# Fitting a nanobody to a DUF7734 protein

How do you grip a surface that mixes oily side chains with exposed polar groups? Covering nonpolar atoms is generally favourable, but a polar group stripped of water needs a new hydrogen-bond partner. Our site, a patch of strands and loops on a DUF7734 domain-containing protein from Cyanophyceae, poses both demands at once.

Here is the target: MTTPQERLENYSRSRPREVLRLTVRDSEGEGEILVYKGFTSSLSRATAFDPDVPVLEPDTEILWVDRIQAPYQPQSIQYLEQHLSWVEFSQRLEQAGF

And here is our starting binder, a nanobody: EVQLVESGGGVVQPGGSLRLSCAASGFTFSSYLMSWVRQAPGKGPEWVSSIFARGNVAMYADSVKGRFTISRDNSKNTLYLQMNSLRPEDTALYYCAKDSSELEKAIRSSQGTLVTVSS

In silico complex, binder last:
Amino acid sequence: MTTPQERLENYSRSRPREVLRLTVRDSEGEGEILVYKGFTSSLSRATAFDPDVPVLEPDTEILWVDRIQAPYQPQSIQYLEQHLSWVEFSQRLEQAGF
Amino acid sequence: EVQLVESGGGVVQPGGSLRLSCAASGFTFSSYLMSWVRQAPGKGPEWVSSIFARGNVAMYADSVKGRFTISRDNSKNTLYLQMNSLRPEDTALYYCAKDSSELEKAIRSSQGTLVTVSS
């Protein structure tokens, strides 16, 4: 079963000029995660040291997905699309084979 | 307490090179995305480059792409910026940041290191 992180990383690998920014929620609150060129890193929290431990854990809720023109520039974000729900984006991933 | 100490700045001629370092303490360095931010005289903060926690992916502002290289050594808790082909417009105070989304916090939290490119 392909996990949400694996699907997002596959998409991101095939779209090297896009950065995905996820707004997520878990038991510790809300956070932001970047997915770019097939890799994932948390913006505001610790990224797991072990590369085999996913940054996006199974019980983490994806609230929003932003598609951003690379590079991610915090003072000048060039959105391609903003505030896609996970349902909307997941459907796109499935339709594109991710 | 989080501490970031920048070093390696100096005065160089256009076309020259410098290597900046940022020594980190007070947090698990290897777990965080790290960034370089600069502020030129009379201008607001400008994001320069970021590197993912494991050092596997880097991003650059268009103004420095191809000339600057960000890197990190997680075993030494140190972030680097190799700056080549320096131009007068690269003159600025350079700061490292634990989180690229808080550029002003980085500038307020450390002294930075001054790079002056002048003939």

Nothing here is measured in a lab: structures and outcomes alike are computed predictions. At each step, a script makes substitutions in the best design so far, which we call the parent sequence. Numbering runs sequentially along each chain, without an antibody scheme.

## 1. Leu33Phe

In the prediction, Leu33Phe appears to boost binding. The binder's leucine only grazes target Leu34, Ser41, Ser42 and Leu43, whereas phenylalanine rests against both target leucines. The larger ring probably fills nonpolar space that was left open. We carry Phe33 forward.

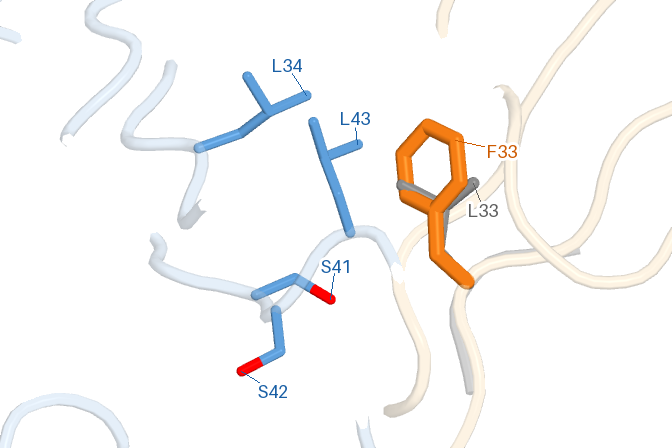
Leu33Phe, with the old side chain in gray, the new one in orange, and target Leu34, Ser41, Ser42 and Leu43 in blue. Only one of the repeated predictions is pictured each time, with dashes for its possible hydrogen bonds; some don't hold up in repeat predictions, and the text doesn't count them.

## 2. Phe52Ser, Arg54Phe and Ser100Val

With Phe52Ser, Arg54Phe and Ser100Val, interaction with the target is predicted to be strongly disfavoured. In the parent sequence, Phe52 lies against target Leu34, Phe39, Thr40 and Ser41, Arg54 hydrogen-bonds to the target backbone, and Ser100 meets target Pro74. The variant cannot be placed reliably. Losing both ring packing and hydrogen-bond donors is a plausible cause, but we cannot divide the blame.

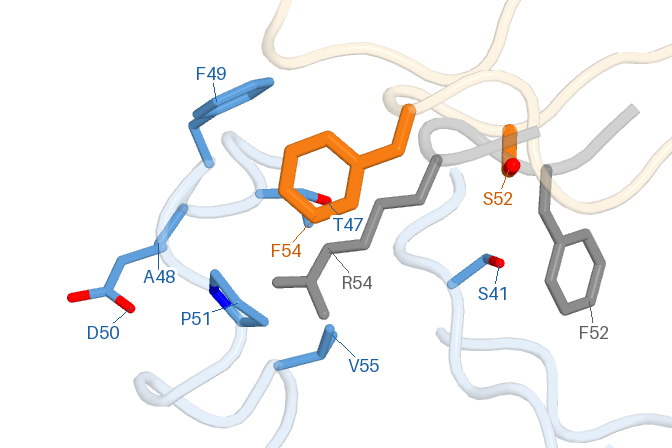
Arg54Phe and Phe52Ser, with target Ser41 and Thr47 through Pro51.

## 3. Phe33Trp

For this binder, Phe33Trp is expected to hinder binding. Tryptophan still touches target Leu34 and Leu43 and also reaches Tyr72, but the backbone of binder Ala53 loses its hydrogen bond to target Ser41. Perhaps the double ring is bulky enough to disturb its neighbours. Phe33 stays.

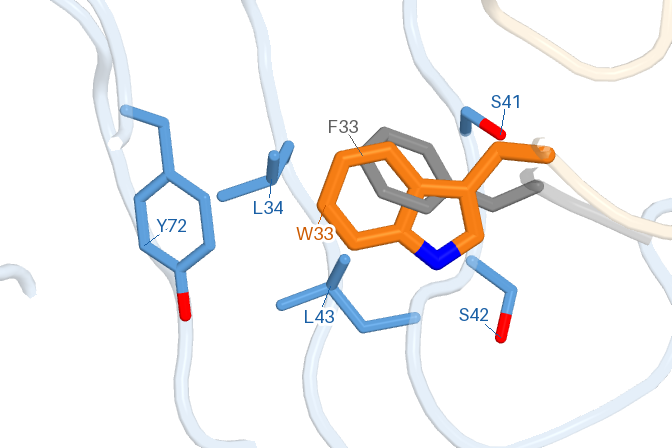
Phe33Trp beside target Leu34, Ser41, Leu43 and Tyr72.

## 4. Ser31Asp and Phe52Trp

Ser31Asp and Phe52Trp leave the modelled hold on the target much looser than the parent sequence's. Asp31 keeps the backbone-to-backbone hydrogen bond with target Thr47 but loses serine's other bonds to that residue. Trp52 trades target Thr40 for Tyr36, and the bond from binder Ala53 to target Ser41 disappears. Either the added charge or the added bulk could be responsible, and we keep neither.

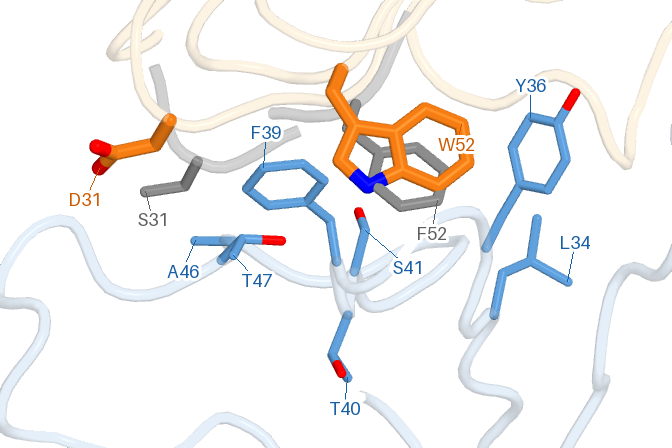
Phe52Trp and Ser31Asp, with target Leu34, Tyr36, Phe39, Ala46 and Thr47.

## 5. Phe52Leu and Asp99Phe

As computed, Phe52Leu with Asp99Phe appears to compromise binding severely. Leucine replaces the flat ring that lies on the target's strands, while phenylalanine puts an oily group where Asp99 meets polar target Ser44. Both could be poor matches, though we have no dependable structure to check. The parent sequence stands.

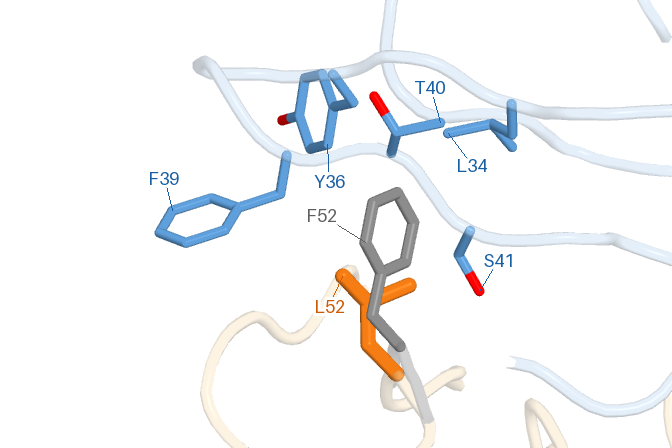
Phe52Leu among target Leu34, Tyr36, Phe39, Thr40 and Ser41.

## 6. Phe33Ser, Phe52Arg and Asp99Ile

Under Phe33Ser, Phe52Arg and Asp99Ile, interaction is expected to be heavily disfavoured. No convincing bound arrangement emerges. Two rings that touch target Leu34 give way to a small polar group and a charged one, which probably strips out much of the hydrophobic contact. The isoleucine's share is unknown, and we discard all three.

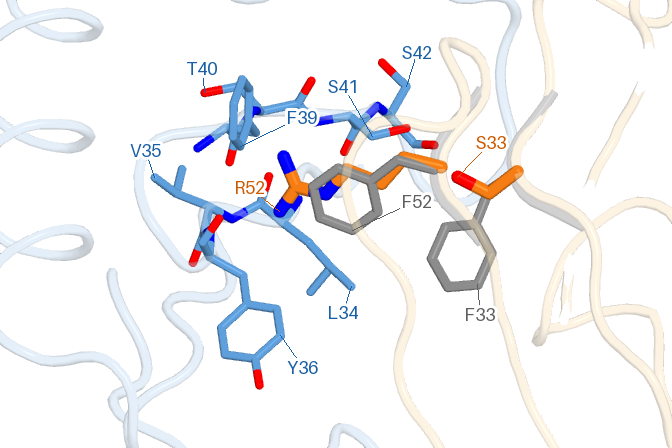
Phe52Arg and Phe33Ser, laid onto the earlier design's pose, with target Leu34, Tyr36, Phe39 and Ser41.

## 7. Gly55Ser and Ser100Gly

For this nanobody, Gly55Ser with Ser100Gly is predicted to help binding. Ser55 picks up a contact with target Phe39 as binder Asn56 gives one up. Gly100 merely brushes target Leu43 and Pro74, where serine sat against the proline. Binder Ala53 also loses its hydrogen bond to target Ser41, and binder Arg54 its bond to target Val53, so contacts alone do not explain the gain. Both substitutions join the parent sequence.

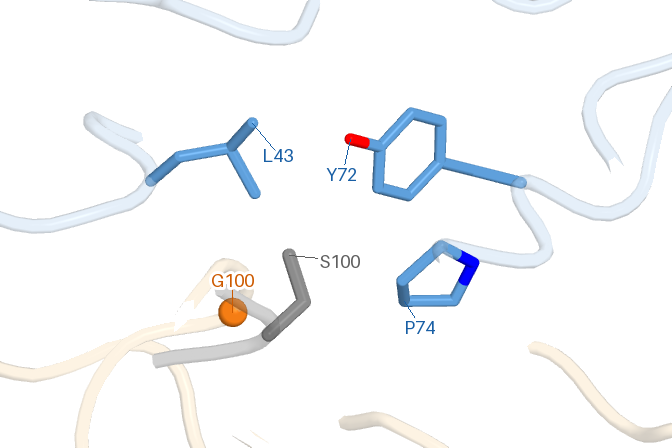
Ser100Gly near target Leu43, Tyr72 and Pro74.

## 8. Phe52Tyr, Ala53Val and Arg54Lys

Phe52Tyr, Ala53Val and Arg54Lys leave the predicted grip far looser. These look conservative, yet the binder no longer finds a trustworthy position. In the parent sequence, Arg54 runs along target Thr47, Ala48 and Phe49 and hydrogen-bonds to the Ala48 backbone. Lysine may not reproduce that, and the other two substitutions may add crowding. None is retained.

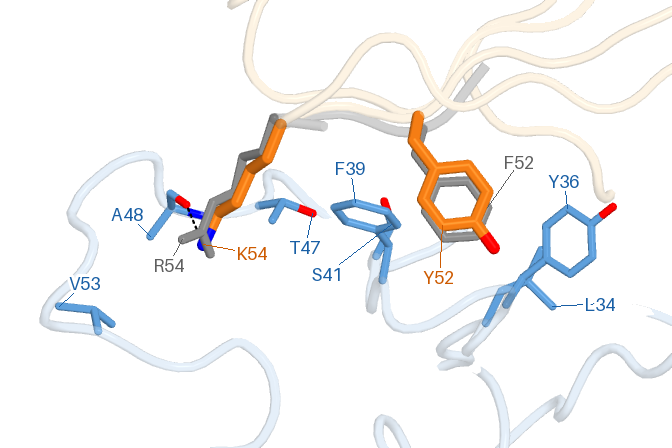
Phe52Tyr and Arg54Lys, with target Leu34, Tyr36, Phe39, Thr47 and Ala48.

## 9. Tyr32Asp, Phe52Tyr and Ala58Trp

In the calculation, Tyr32Asp, Phe52Tyr and Ala58Trp appear to compromise binding badly. We remove the ring that leans on target Arg45 and Ala46, add a hydroxyl at binder position 52, and put a very large residue where alanine skims target Tyr36. The resulting complex is too uncertain to show which matters most, so we move on without them.

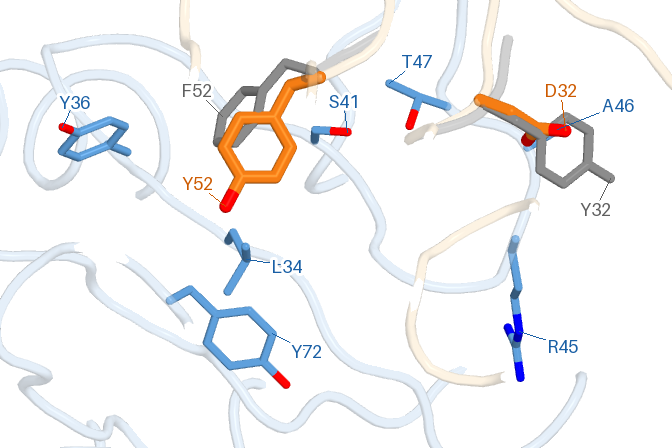
Phe52Tyr and Tyr32Asp, superimposed on the earlier design's pose, with target Leu34, Tyr36, Arg45 and Ala46.

## 10. Ser55Met and Met59Tyr

With Ser55Met and Met59Tyr, the modelled interaction is strongly disfavoured. In the parent sequence, Ser55 touches target Phe39, and flexible Met59 fits against target Tyr36, Pro71 and Tyr72. A longer chain or a rigid ring may not fit these spaces, although the variant gives no reliable geometry to confirm it. Both are dropped.

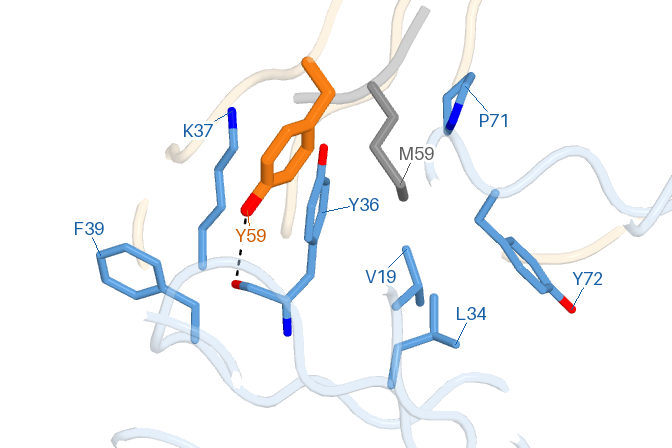
Met59Tyr near target Tyr36, Phe39, Pro71 and Tyr72.

## 11. Ser31Val, Ala58Met and Gly100Phe

For this binder, Ser31Val, Ala58Met and Gly100Phe are predicted to hinder binding greatly. Yet Val31 adds a contact with target Phe49, Phe100 settles against target Leu43, Tyr72 and Pro74, and Met58 grazes target Tyr36 just as alanine does. The contacts do not explain the loss, a reminder that touching more of the target need not help. The parent sequence is unchanged.

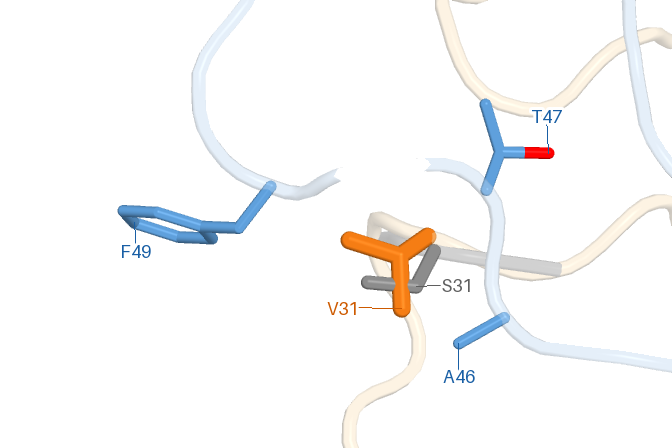
Ser31Val beside target Ala46, Thr47 and Phe49.

## 12. Phe52Tyr

Phe52Tyr alone leaves the computed hold much looser. Phenylalanine sits among target Leu34, Tyr36, Phe39, Thr40 and Ser41, and with one added hydroxyl the binder has no credible placement. We can infer a snug site with no room or no partner for that group. This substitution could account for steps 8 and 9, though it does not clear the others made there. We keep Phe52.

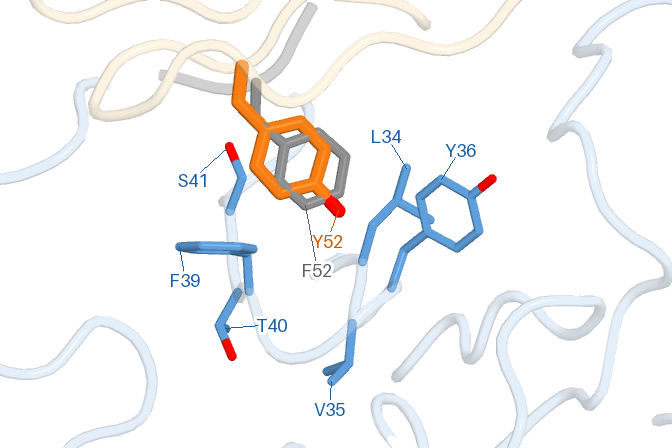
Phe52Tyr among target Leu34, Tyr36, Phe39, Thr40 and Ser41.

## 13. Phe29Val, Glu102Ser and Ile107Leu

By prediction, Phe29Val, Glu102Ser and Ile107Leu appear to boost binding greatly. None of these positions makes steady contact with the target, before or after. Elsewhere, binder Ala53 regains its hydrogen bond to target Ser41, and binder Arg54 gains one to the backbone of target Thr47. The effect is presumably indirect, perhaps through the way the binding loops sit. All three are carried forward.

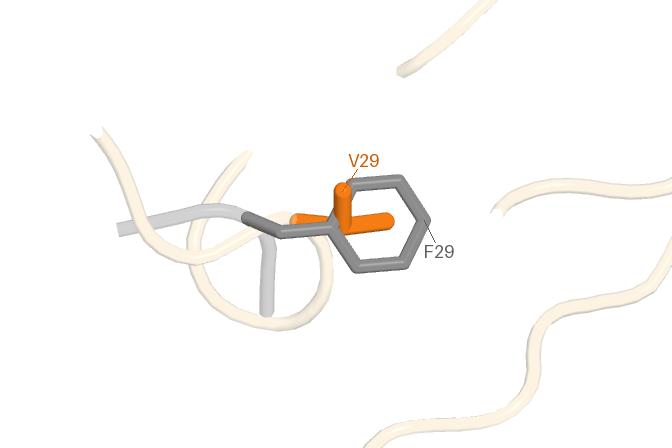
Phe29Val, with no target residue close enough to be drawn.

## 14. Val29Phe

Under the reversal Val29Phe, interaction is expected to be strongly disfavoured. Neither side chain holds a contact with the target, but binder Ala53 now lies against target Thr47 in place of binder Arg54. So Val29 matters in this background, possibly because a smaller residue lets the nearby loops settle differently. Whether Ser102 and Leu107 contribute is unresolved. Valine stays.

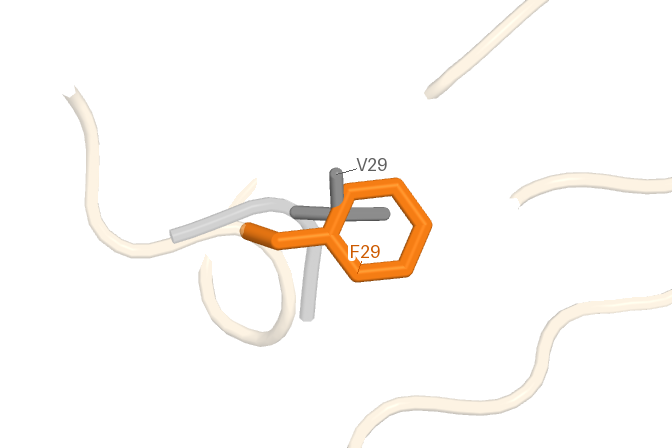
Val29Phe, with no target residue near enough to appear.

## 15. Val57Trp

For this nanobody, Val57Trp is computed to hinder binding severely. Valine rests on target Tyr36 and Phe39, while tryptophan meets Lys37 and Phe39. Binder Phe52 also loses target Leu34 and Tyr36, and binder Ser55 loses target Phe39. The large ring seems to pry its neighbours off the strands, so we retain Val57.

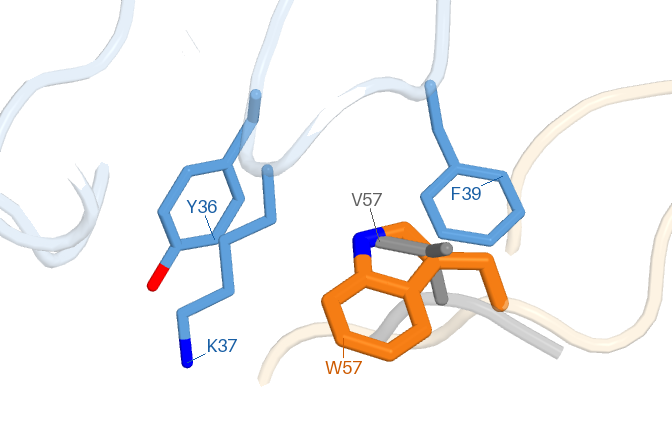
Val57Trp beside target Tyr36, Lys37 and Phe39.

## 16. Phe52Ser

Phe52Ser leaves the predicted hold far looser than the parent sequence's. The binder's position becomes uncertain, probably because serine is too small and polar to cover the surface around target Leu34, Tyr36 and Phe39. Phe52 remains.

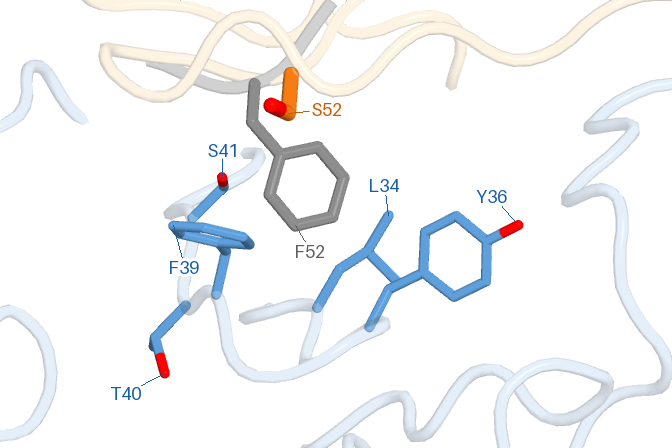
Phe52Ser among target Leu34, Tyr36, Phe39, Thr40 and Ser41.

## What this target wants

The best design comes from step 13 and is predicted to bind far better than the start. It carries Phe29Val, Leu33Phe, Gly55Ser, Ser100Gly, Glu102Ser and Ile107Leu.

Here is its sequence: EVQLVESGGGVVQPGGSLRLSCAASGFTVSSYFMSWVRQAPGKGPEWVSSIFARSNVAMYADSVKGRFTISRDNSKNTLYLQMNSLRPEDTALYYCAKDGSSLEKALRSSQGTLVTVSS

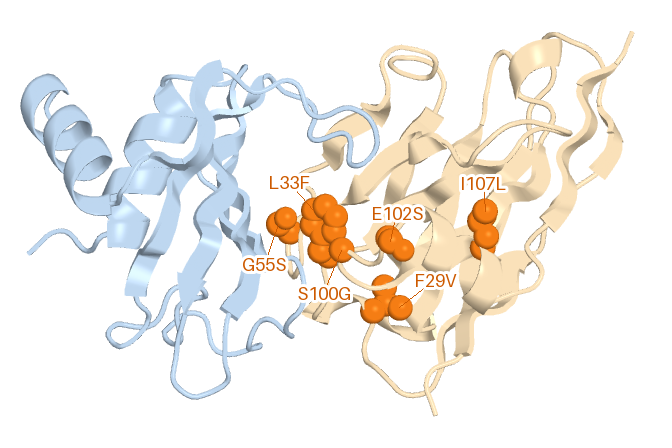
The final complex, with the target in pale blue, the binder in pale orange, and side chains that differ from the start as orange spheres.

The predictions favour a closely fitted hydrophobic centre. That means phenylalanine at binder position 52 on the target's strands, another at 33 against target Leu34 and Leu43, and compact Val57 with flexible Met59 beside target Tyr36.

Around that centre, the favoured design makes hydrogen bonds: binder Ser31 with target Thr47, Ala53 with target Ser41, Arg54 with target Thr47 and Ala48, and Gly100 with target Leu43. Binder Tyr32 covers target Arg45 and Ala46, while binder Trp47 and Leu103 meet the loop around target Pro74. Away from the interface, valine is preferred to phenylalanine at binder position 29.

Above all, the predictions argue against replacing binder Phe52: tyrosine and serine each fare far worse alone, as do tryptophan, leucine and arginine in combinations. They also disfavour tryptophan at binder positions 33 and 57, where extra reach comes with the loss of neighbouring contacts.